# Fitting a helical minibinder to a bacterial SET domain methyltransferase

Aromatic rings and branched hydrocarbon side chains line this site on a bacterial SET domain protein-lysine N-methyltransferase, with charged groups scattered among them. A binder has to cover the greasy patches, accommodate the charges and keep its own fold. Here the job falls to a 67-residue helical minibinder.

Target sequence: MMHPDTTLRWVNDEIGFGVFATKFIPKGTAVYVKDALEVRVERTAAILKNPAYQDIITKYSYVDAKGDYILSWDHARFVNHCCFPASITTGYGFEIAIRDIQAGEEITDDYGLLNIEEDIPLHCAKPGCRKVARANDFDQHAVRWDGTVKEALSNFYLHDQPLLKFFDPTTLAQLNQYIEYGAPYLSVRTQKYDATKAAEAENDILFFKDFDAAPLR

Starting binder: SIEEMIRELEEELEELERELEEKEAELREARRRGDKREAAEVEVEILLVIGKVMFVLDLIAALREAQ

The predicted pose of the binder on its target:
């Protein structure tokens, strides 16, 4: 779910749609939160056996730490990449504004945090574009991303948080333990998909996946 | 009955699959014309139908667990 002061706009034929701020959004604001209405597609889902649907699902989804494809139900799926983004993914199930975002400015993120499965060519208009987002970007950038997230989190409670009521209560408690009581910080690395750790049965139970999932056909 | 509700939802899945096939054909046509905005709009329509498929599958799951 995107921040309420955002809108979808057509950028151009090369980029397609993008997400833009309709009002000023200060640094430290949650601009996206993982919510209960997101569509989750397991890697074994029958719909992925059709290459056309696999292509569209992977184009508009991110991959969570369990390896599931997550499709946002709103215009969040159109957030574009920038190597100097307006926001980045945190270890707490939301994306945080890492700088002040002006009204009319495009809200971008860093696709390197989304568990991309193949290299994505990048065409950032800014100097220092890394030219490609890679599947192993966590290995190269996690220390820098965690530093940026910590800096932004120092502002988290300085301004209104319109998305706060949609945070998972357990995740919000962990975030508050860090911000208010100095508990250990959750790294962005906790969002990295690791196939050897993805198969915990207890998480599948909470998503009602213990029964036989019928094929789409 | 729960079994009747499951059967009705399975019929809905068949209808949604037909809708996906129609939208997939529409997407191929938009891409063939080079109409990038129309193609992106049809992709959004496909994603909405996929969301309905996943929701109906979740409902069938919940009903089977209630039996």
């Amino acid at each position: 779910m995107m921040h309420p002061d955002t809108t979808l706009r057509w950028v151009n034929d090369e980029i397609g749609f993008g997400v833009f701020a309709t009002k000023f959004i200060p640094k430290g604001t949650a601009v996206y939160v993982k919510d209960a209405l997101e569509v989750r597609v397991e890697r074994t889902a029958a719909i992925l056996k059709n290459p056309a649907y696999q292509d569209i699902i992977t184009k508009y989804s991110y991959v969570d730490a369990k390896g599931d494809y997550i499709l946002s139900w709103d215009h969040a799926r159109f957030v574009n990449h920038c190597c100097f983004p307006a926001s980045i993914t945190t270890g707490y199930g939301f994306e945080i504004a890492i700088r002040d975002i002006q009204a009319g400015e495009e809200i971008t993120d860093d696709y390197g945090l989304l568990n991309i499965e193949e290299d994505i060519p990048l065409h950032c208009a800014k100097p220092g574009c890394r030219k490609v987002a890679r599947a192993n970007d966590f290995d190269q950038h996690a220390v820098r991303w965690d530093g940026t997230v910590k800096e932004a989190l120092s502002n988290f409670y300085l301004h209104d948080q319109p998305l706060l009521k949609f945070f998972d209560p357990t995740t919000l408690a962990q975030l508050n333990q860090y911000i208010e009581y100095g508990a250990p910080y959750l790294s962005v690395r906790t969002q990295k998909y690791d196939a050897t750790k993805a198969a915990e049965a207890e998480n599948d139970i909470l998503f009602f996946k213990d029964f036989d999932a019928a094929p789409l056909r | 009955s729960i079994e009747e509700m499951i059967r009705e939802l399975e019929e809905e899945l068949e209808e949604l699959e037909r809708e996906l096939e129609e939208k997939e054909a529409e997407l191929r046509e938009a891409r063939r014309r080079g109409d990038k905005r129309e193609a992106a709009e049809v992709e959004v329509e496909i994603l909405l139908v996929i969301g309905k498929v996943m929701f109906v599958l979740d409902l069938i799951a919940a009903l089977r667990e209630a039996q």

All structures and binding effects here are computed, and none has been tested at the bench. Each mutant is made from, and compared with, the working design, meaning the best so far. Its substitutions carry forward only if it takes over that role.

## Glu17 to Asp and Glu41 to Trp

The binder's Glu17, on helix 1, forms a salt bridge with the target's Arg217, while Glu41, on helix 2, rests against the target's Phe17. This mutant's predicted engagement with the target fades sharply, and no reliable bound structure emerges. Asp may be too short for the salt bridge, or Trp too bulky beside the ring.

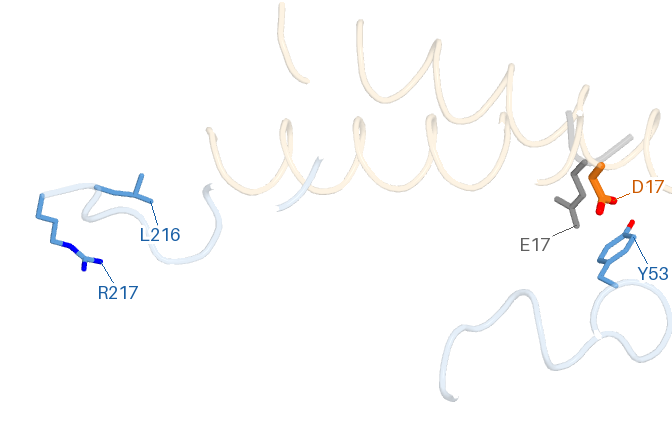
Glu17 to Asp near the target's Tyr53, Leu216 and Arg217, with the old side chain gray, the new one orange and target residues blue. Throughout, dashed lines are the polar contacts of just the one model drawn; only those that persist from model to model count as bonds in the text.

## Glu41 to Asp

This substitution takes one methylene out of the binder side chain that meets the target's Phe17. The short version: likely worse binding. The mutant's placement is uncertain, but Asp brings its charge closer to the backbone and is a poorer helix former than Glu, either of which could matter.

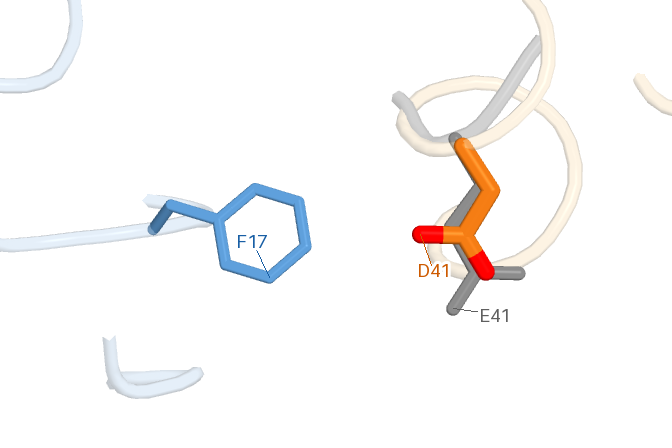
Glu41 to Asp beside the target's Phe17.

## Leu20 to Pro and Ala40 to Pro

The binder's Leu20 leans on the target's Tyr53, and Ala40 sits against the target's Trp10 and Phe17. The mutant should bind far less tightly than the working design. No dependable complex is modeled. Proline lacks the backbone NH that helical hydrogen bonding needs, so one in each helix probably distorts the scaffold.

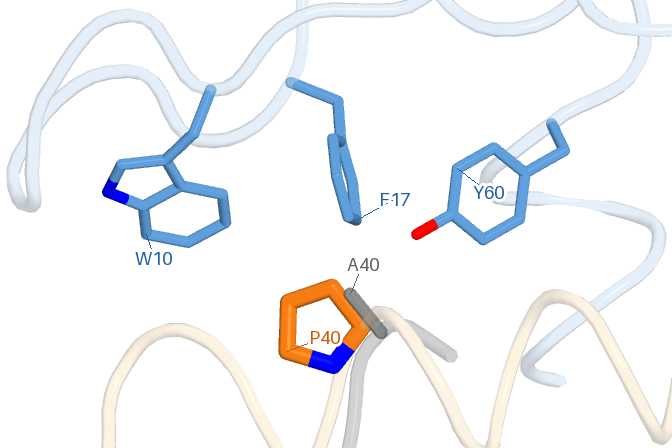
Ala40 to Pro among the target's Trp10, Phe17 and Tyr60.

## Leu20 to Tyr and Glu21 to Asp

Both binder residues face the target's Tyr53, which Leu20 contacts and Glu21 only grazes. The pair is expected to weaken binding greatly, and the model finds no convincing arrangement. A rigid ring may not fit where leucine does, and Asp may loosen the helix, but their effects cannot be separated.

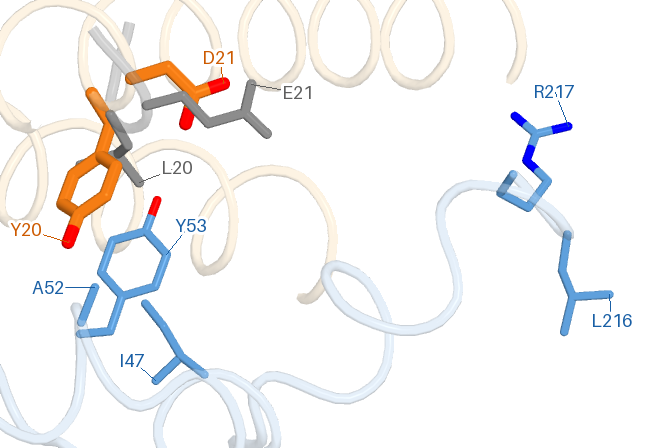
Leu20 to Tyr and Glu21 to Asp near the target's Ile47, Ala52, Tyr53, Leu216 and Arg217.

## Glu24 to Asn and Ile50 to Glu

The binder's Glu24 lies along the target's Tyr53, and Ile50 nestles against the target's Ile47 and Ile57. Should the binder carry both substitutions, its predicted affinity falls steeply. With no trustworthy structure to inspect, the natural suspect is Glu50, since burying a carboxylate among isoleucines is costly. Asn24 could contribute too.

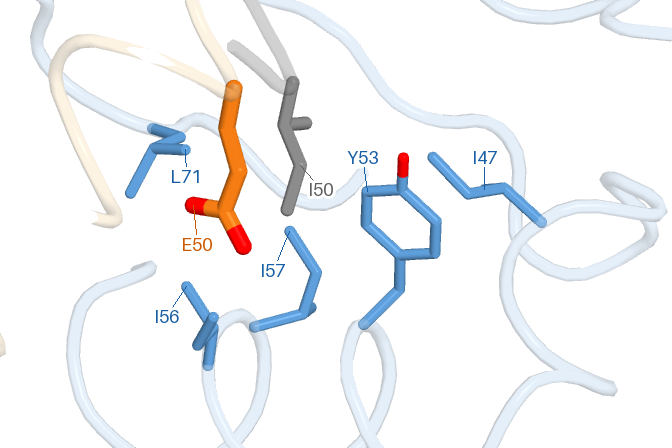
Ile50 to Glu amid the target's Ile47, Tyr53, Ile56, Ile57 and Leu71.

## Ala40 to Tyr and Ile50 to Arg

The binder's Ala40 adjoins the target's Trp10 and Phe17, while Ile50 meets the target's Ile47 and Ile57. The computed outcome, against the working design, is a large loss, with no clear docking position. Arg, like Glu, would put a charge in a hydrocarbon patch, and Tyr may crowd the target's rings. Neither is tested alone.

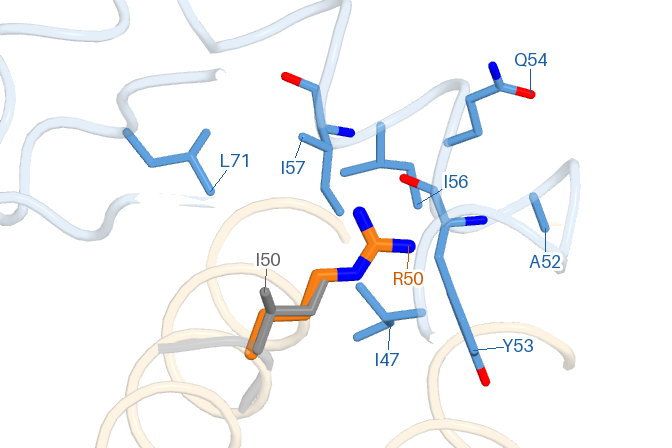
Ile50 to Arg, laid onto the earlier design's pose, near the target's Ile47, Tyr53, Ile56, Ile57 and Leu71.

## Arg37 to Tyr

The binder's Arg37, early in helix 2, lies against the target's Trp10. Engagement with the target likely drops sharply in this mutant, whose bound position is unresolved. Arginine can drape its flexible chain and flat, charged tip over an indole ring, and a stiffer, neutral tyrosine may be unable to copy that.

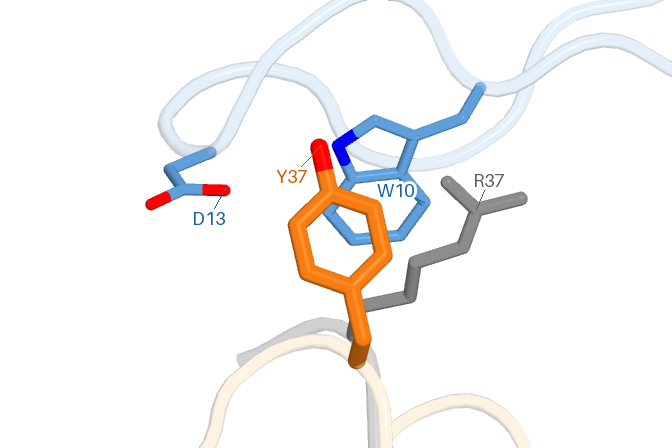
Arg37 to Tyr, laid onto the earlier design's pose, by the target's Trp10 and Asp13.

## Leu27 to Ile and Val53 to Trp

The binder's Leu27 just brushes the target's Ile56, and Val53 touches the target's Leu216. In short, binding is likely much worse. The model cannot place this mutant with confidence. Trp may overfill the space valine occupies, though the branch that Ile adds next to the backbone could also disturb helix 1.

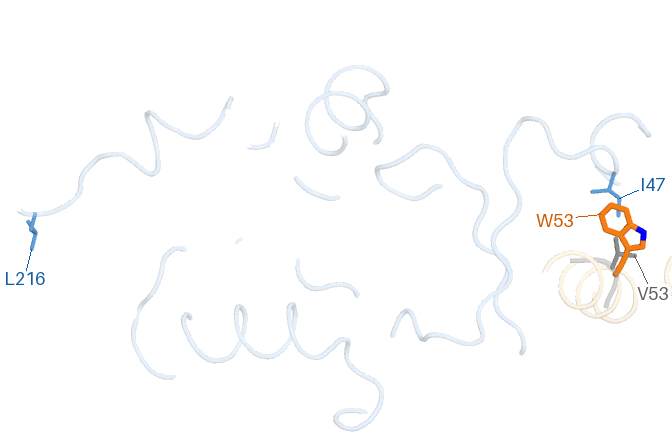
Val53 to Trp near the target's Ile47 and Leu216.

## Glu43 to Val and Glu65 to Val

The binder's Glu43 makes a salt bridge with the target's Lys59, and both hydrogen-bonds to and rests on the target's Tyr60. Glu65 sits near a like charge, the target's Asp210. This mutant should hold the target much less tightly than the working design, and it yields no credible complex. Valine cannot make Glu43's polar bonds, a loss that plausibly outweighs any relief of repulsion at position 65.

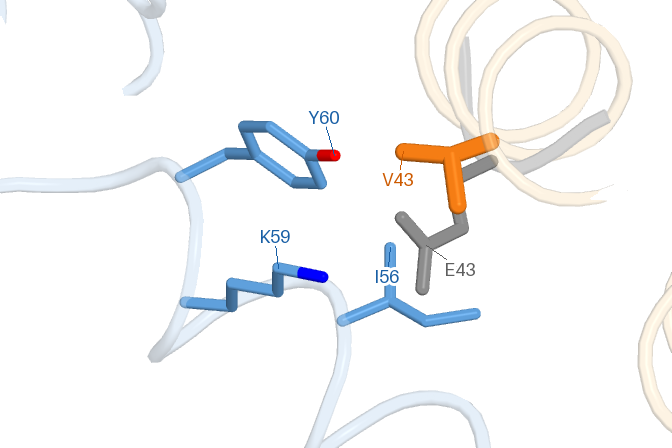
Glu43 to Val, laid onto the earlier design's pose, beside the target's Ile56, Lys59 and Tyr60.

## Lys36 to Trp and Ala40 to Val

The binder's Lys36 touches the target's Asp13, one helical turn from where Ala40 meets the target's Trp10 and Phe17. Together the substitutions are expected to weaken binding. The geometry is left in doubt. Trp removes a positive charge beside an acidic loop residue and adds bulk, a possible cause that this pairing cannot confirm.

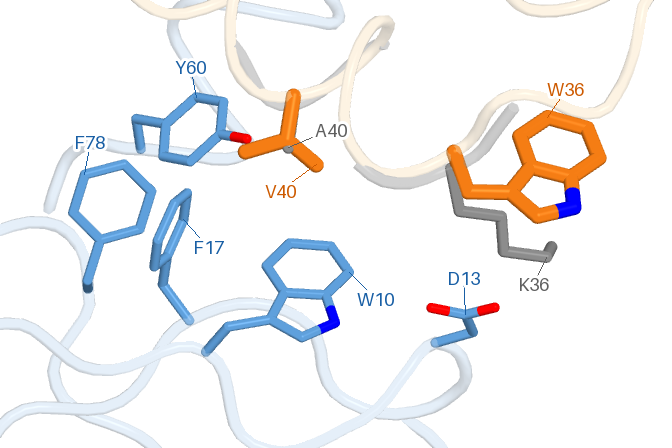
Lys36 to Trp and Ala40 to Val near the target's Trp10, Asp13, Phe17, Tyr60 and Phe78.

## Ala40 to Trp

Here the binder's methyl group against the target's Trp10 and Phe17 becomes an indole. If the binder carries it, predicted affinity falls. No firm bound structure results, but the largest side chain probably needs more room than the target's rings leave.

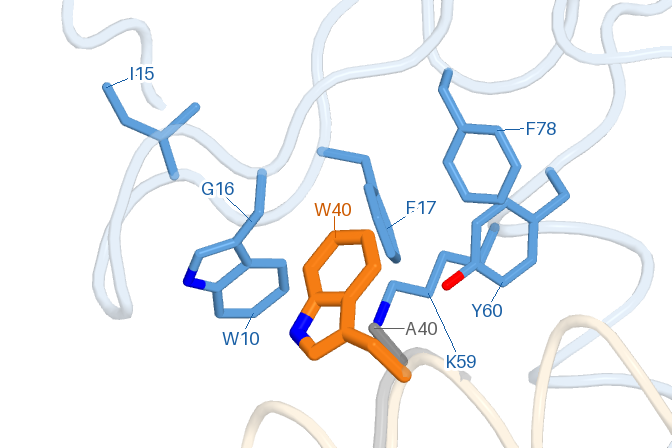
Ala40 to Trp with the target's Trp10, Phe17, Lys59, Tyr60 and Phe78 around it.

## Glu41 to Phe

This substitution replaces the binder's acidic contact with the target's Phe17 by a second phenyl ring. Relative to the working design, the modeled result is a loss, with no reliable sign of the rings stacking. Since Asp also fares worse, the position may suit a long, flexible polar residue, though the contacts do not show why.

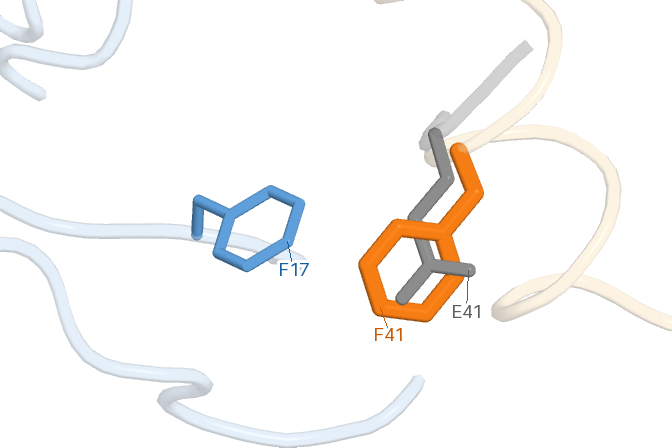
Glu41 to Phe next to the target's Phe17.

## Ala61 to Glu

The binder's Ala61, late in helix 2, touches the target's Phe211. The mutant's engagement with the target likely remains steady. Glu61 keeps no lasting contact, which suggests that the original one contributes little. The starting binder stays on as the working design.

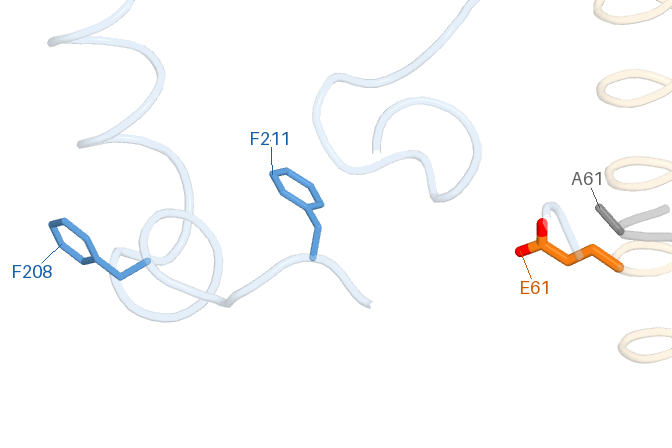
Ala61 to Glu near the target's Phe208 and Phe211.

## Glu24 to Leu

The binder's Glu24 holds a charged side chain against the target's Tyr53. The short version: likely much better binding. The binder shifts on the target, and Leu24 touches the target's Ala52 as well as Tyr53. Leucine probably covers this nonpolar patch without the cost of stripping water from a carboxylate, and it suits a helix well. This mutant becomes the working design.

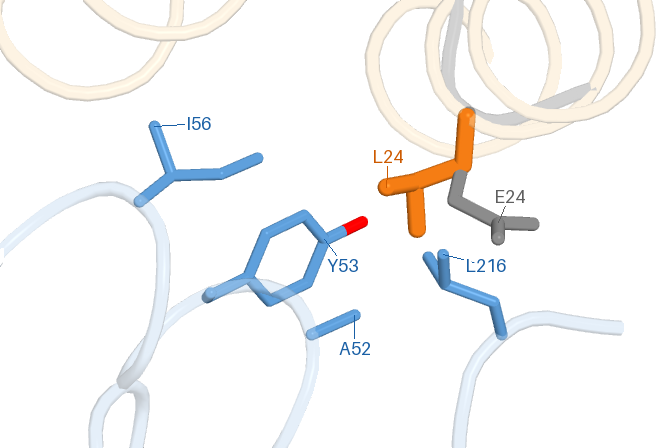
Glu24 to Leu, with the old binder laid onto the new pose, near the target's Ala52, Tyr53, Ile56 and Leu216.

## Leu13 to Trp

The binder's Leu13, on helix 1, has no persistent contact with the target. The mutant should bind less tightly than the working design. Trp13 makes no lasting contact either, yet the binder's position changes. The contacts do not explain the loss, though the bulky ring might disturb how the helices fit together.

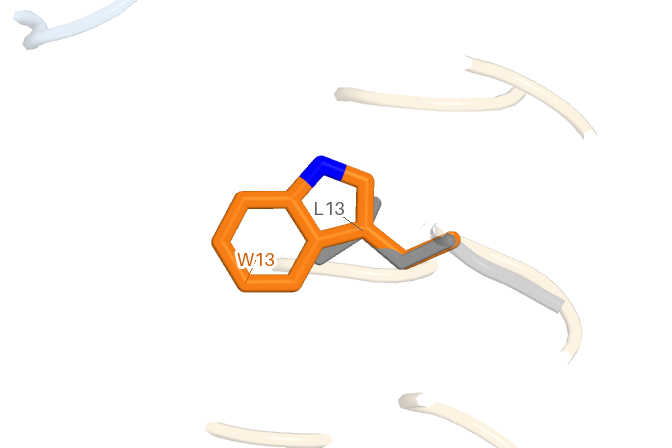
Leu13 to Trp, with the old binder laid onto the new pose and no target residue close enough to draw.

## Ile46 to Val

The binder's Ile46 presses against the target's Ile56, and this substitution trims it by one carbon. It is expected to weaken binding greatly. Val46 still reaches Ile56, so the contacts alone do not account for so large an effect. The shorter side chain may leave a gap in a snug hydrophobic seam. Ile46 stays.

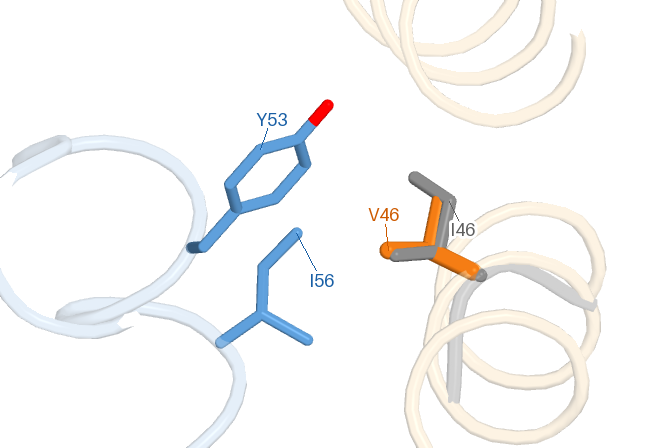
Ile46 to Val against the target's Tyr53 and Ile56.

## Ala40 to Val and Val56 to Ala

The binder's Ala40 contacts the target's Trp10 and Phe17, whereas Val56 has no regular partner on the target. With both substitutions, predicted affinity rises. Val40 keeps both rings and adds the target's Phe78, while Ala56 remains out of contact. As the binder repositions, its Arg37 gains the target's Phe17, and its Lys36, Glu41 and Leu47 lose the target's Trp10, Phe17 and Arg77, respectively.

Valine may fill the aromatic hollow without overcrowding it. However, it fared worse earlier alongside Trp36, in a binder without Leu24, and Ala56 may help by favoring the helix, so neither substitution earns sole credit. Both enter the working design.

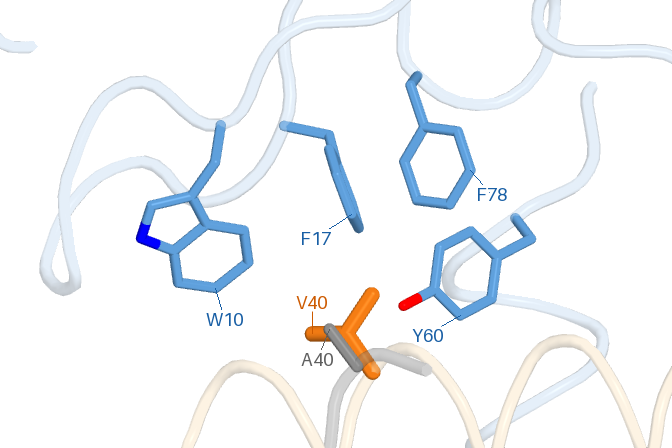
Ala40 to Val among the target's Trp10, Phe17, Tyr60 and Phe78.

## Leu48 to Glu

The binder's Leu48, on helix 2, makes no sustained contact with the target. Measured against the working design, the predicted outcome is a gain. The binder shifts again, but Glu48 has no steady partner on the target, so direct contacts offer no explanation. Removing a spare greasy side chain might favor this binding arrangement indirectly. The substitution is kept.

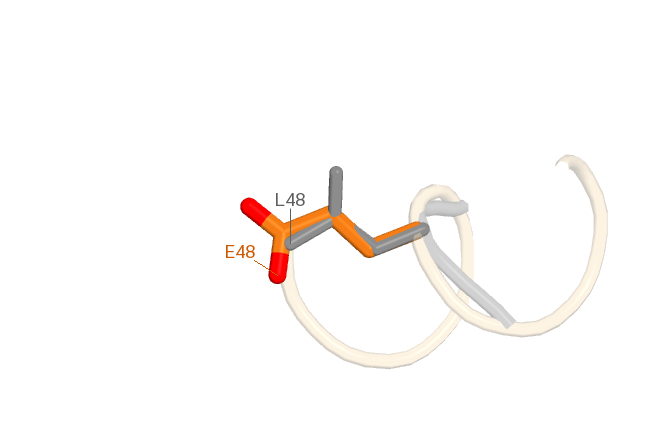
Leu48 to Glu, with no target residue close enough to draw.

## The final design

The best design overall combines Glu24 to Leu, Ala40 to Val, Leu48 to Glu and Val56 to Ala. It is predicted to bind far better than the start, with a confidently modeled interface.

Final binder: SIEEMIRELEEELEELERELEEKLAELREARRRGDKREAVEVEVEILEVIGKVMFALDLIAALREAQ

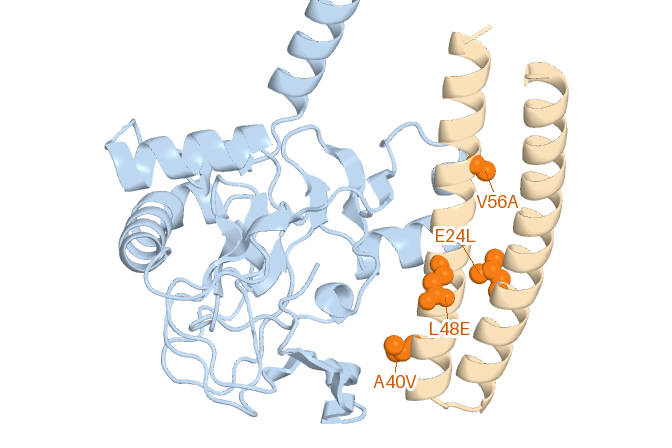
The whole final complex, with the target pale blue, the binder pale orange and side chains that differ from the start as orange spheres.

## What this target wants

The predictions favor a closely fitted aliphatic surface. On helix 1, the binder's Leu20 and Leu24 cover the target's Tyr53, with Leu24 also reaching Ala52, the clearest single improvement. On helix 2, Ile46 meets the target's Tyr53 and Ile56, Leu47 its Ile56, Tyr60 and Leu71, and Ile50 its Ile47, Tyr53 and Ile57. The binder's Val40 sits against the target's Phe17 and Phe78, Val44 against its Arg77 and Phe78, and Met54 against its Val39 and Val41. Positions 44, 47 and 54 are never varied, so their preferences are untested.

Around that core, the models favor keeping flexible charged residues: the binder's Glu43 for the target's Lys59 and Tyr60, Arg37 for its Trp10 and Phe17, and probably Lys36 near its Asp13. Glu also outperforms the alternatives tried at binder position 41, and Leu at position 48.

The predictions argue against shortening the binder's Ile46 and, from paired substitutions only, against charge at position 50 or prolines in the helices. They also discourage answering the target's rings with more rings, since every mutant that introduces an aromatic side chain is predicted to bind worse.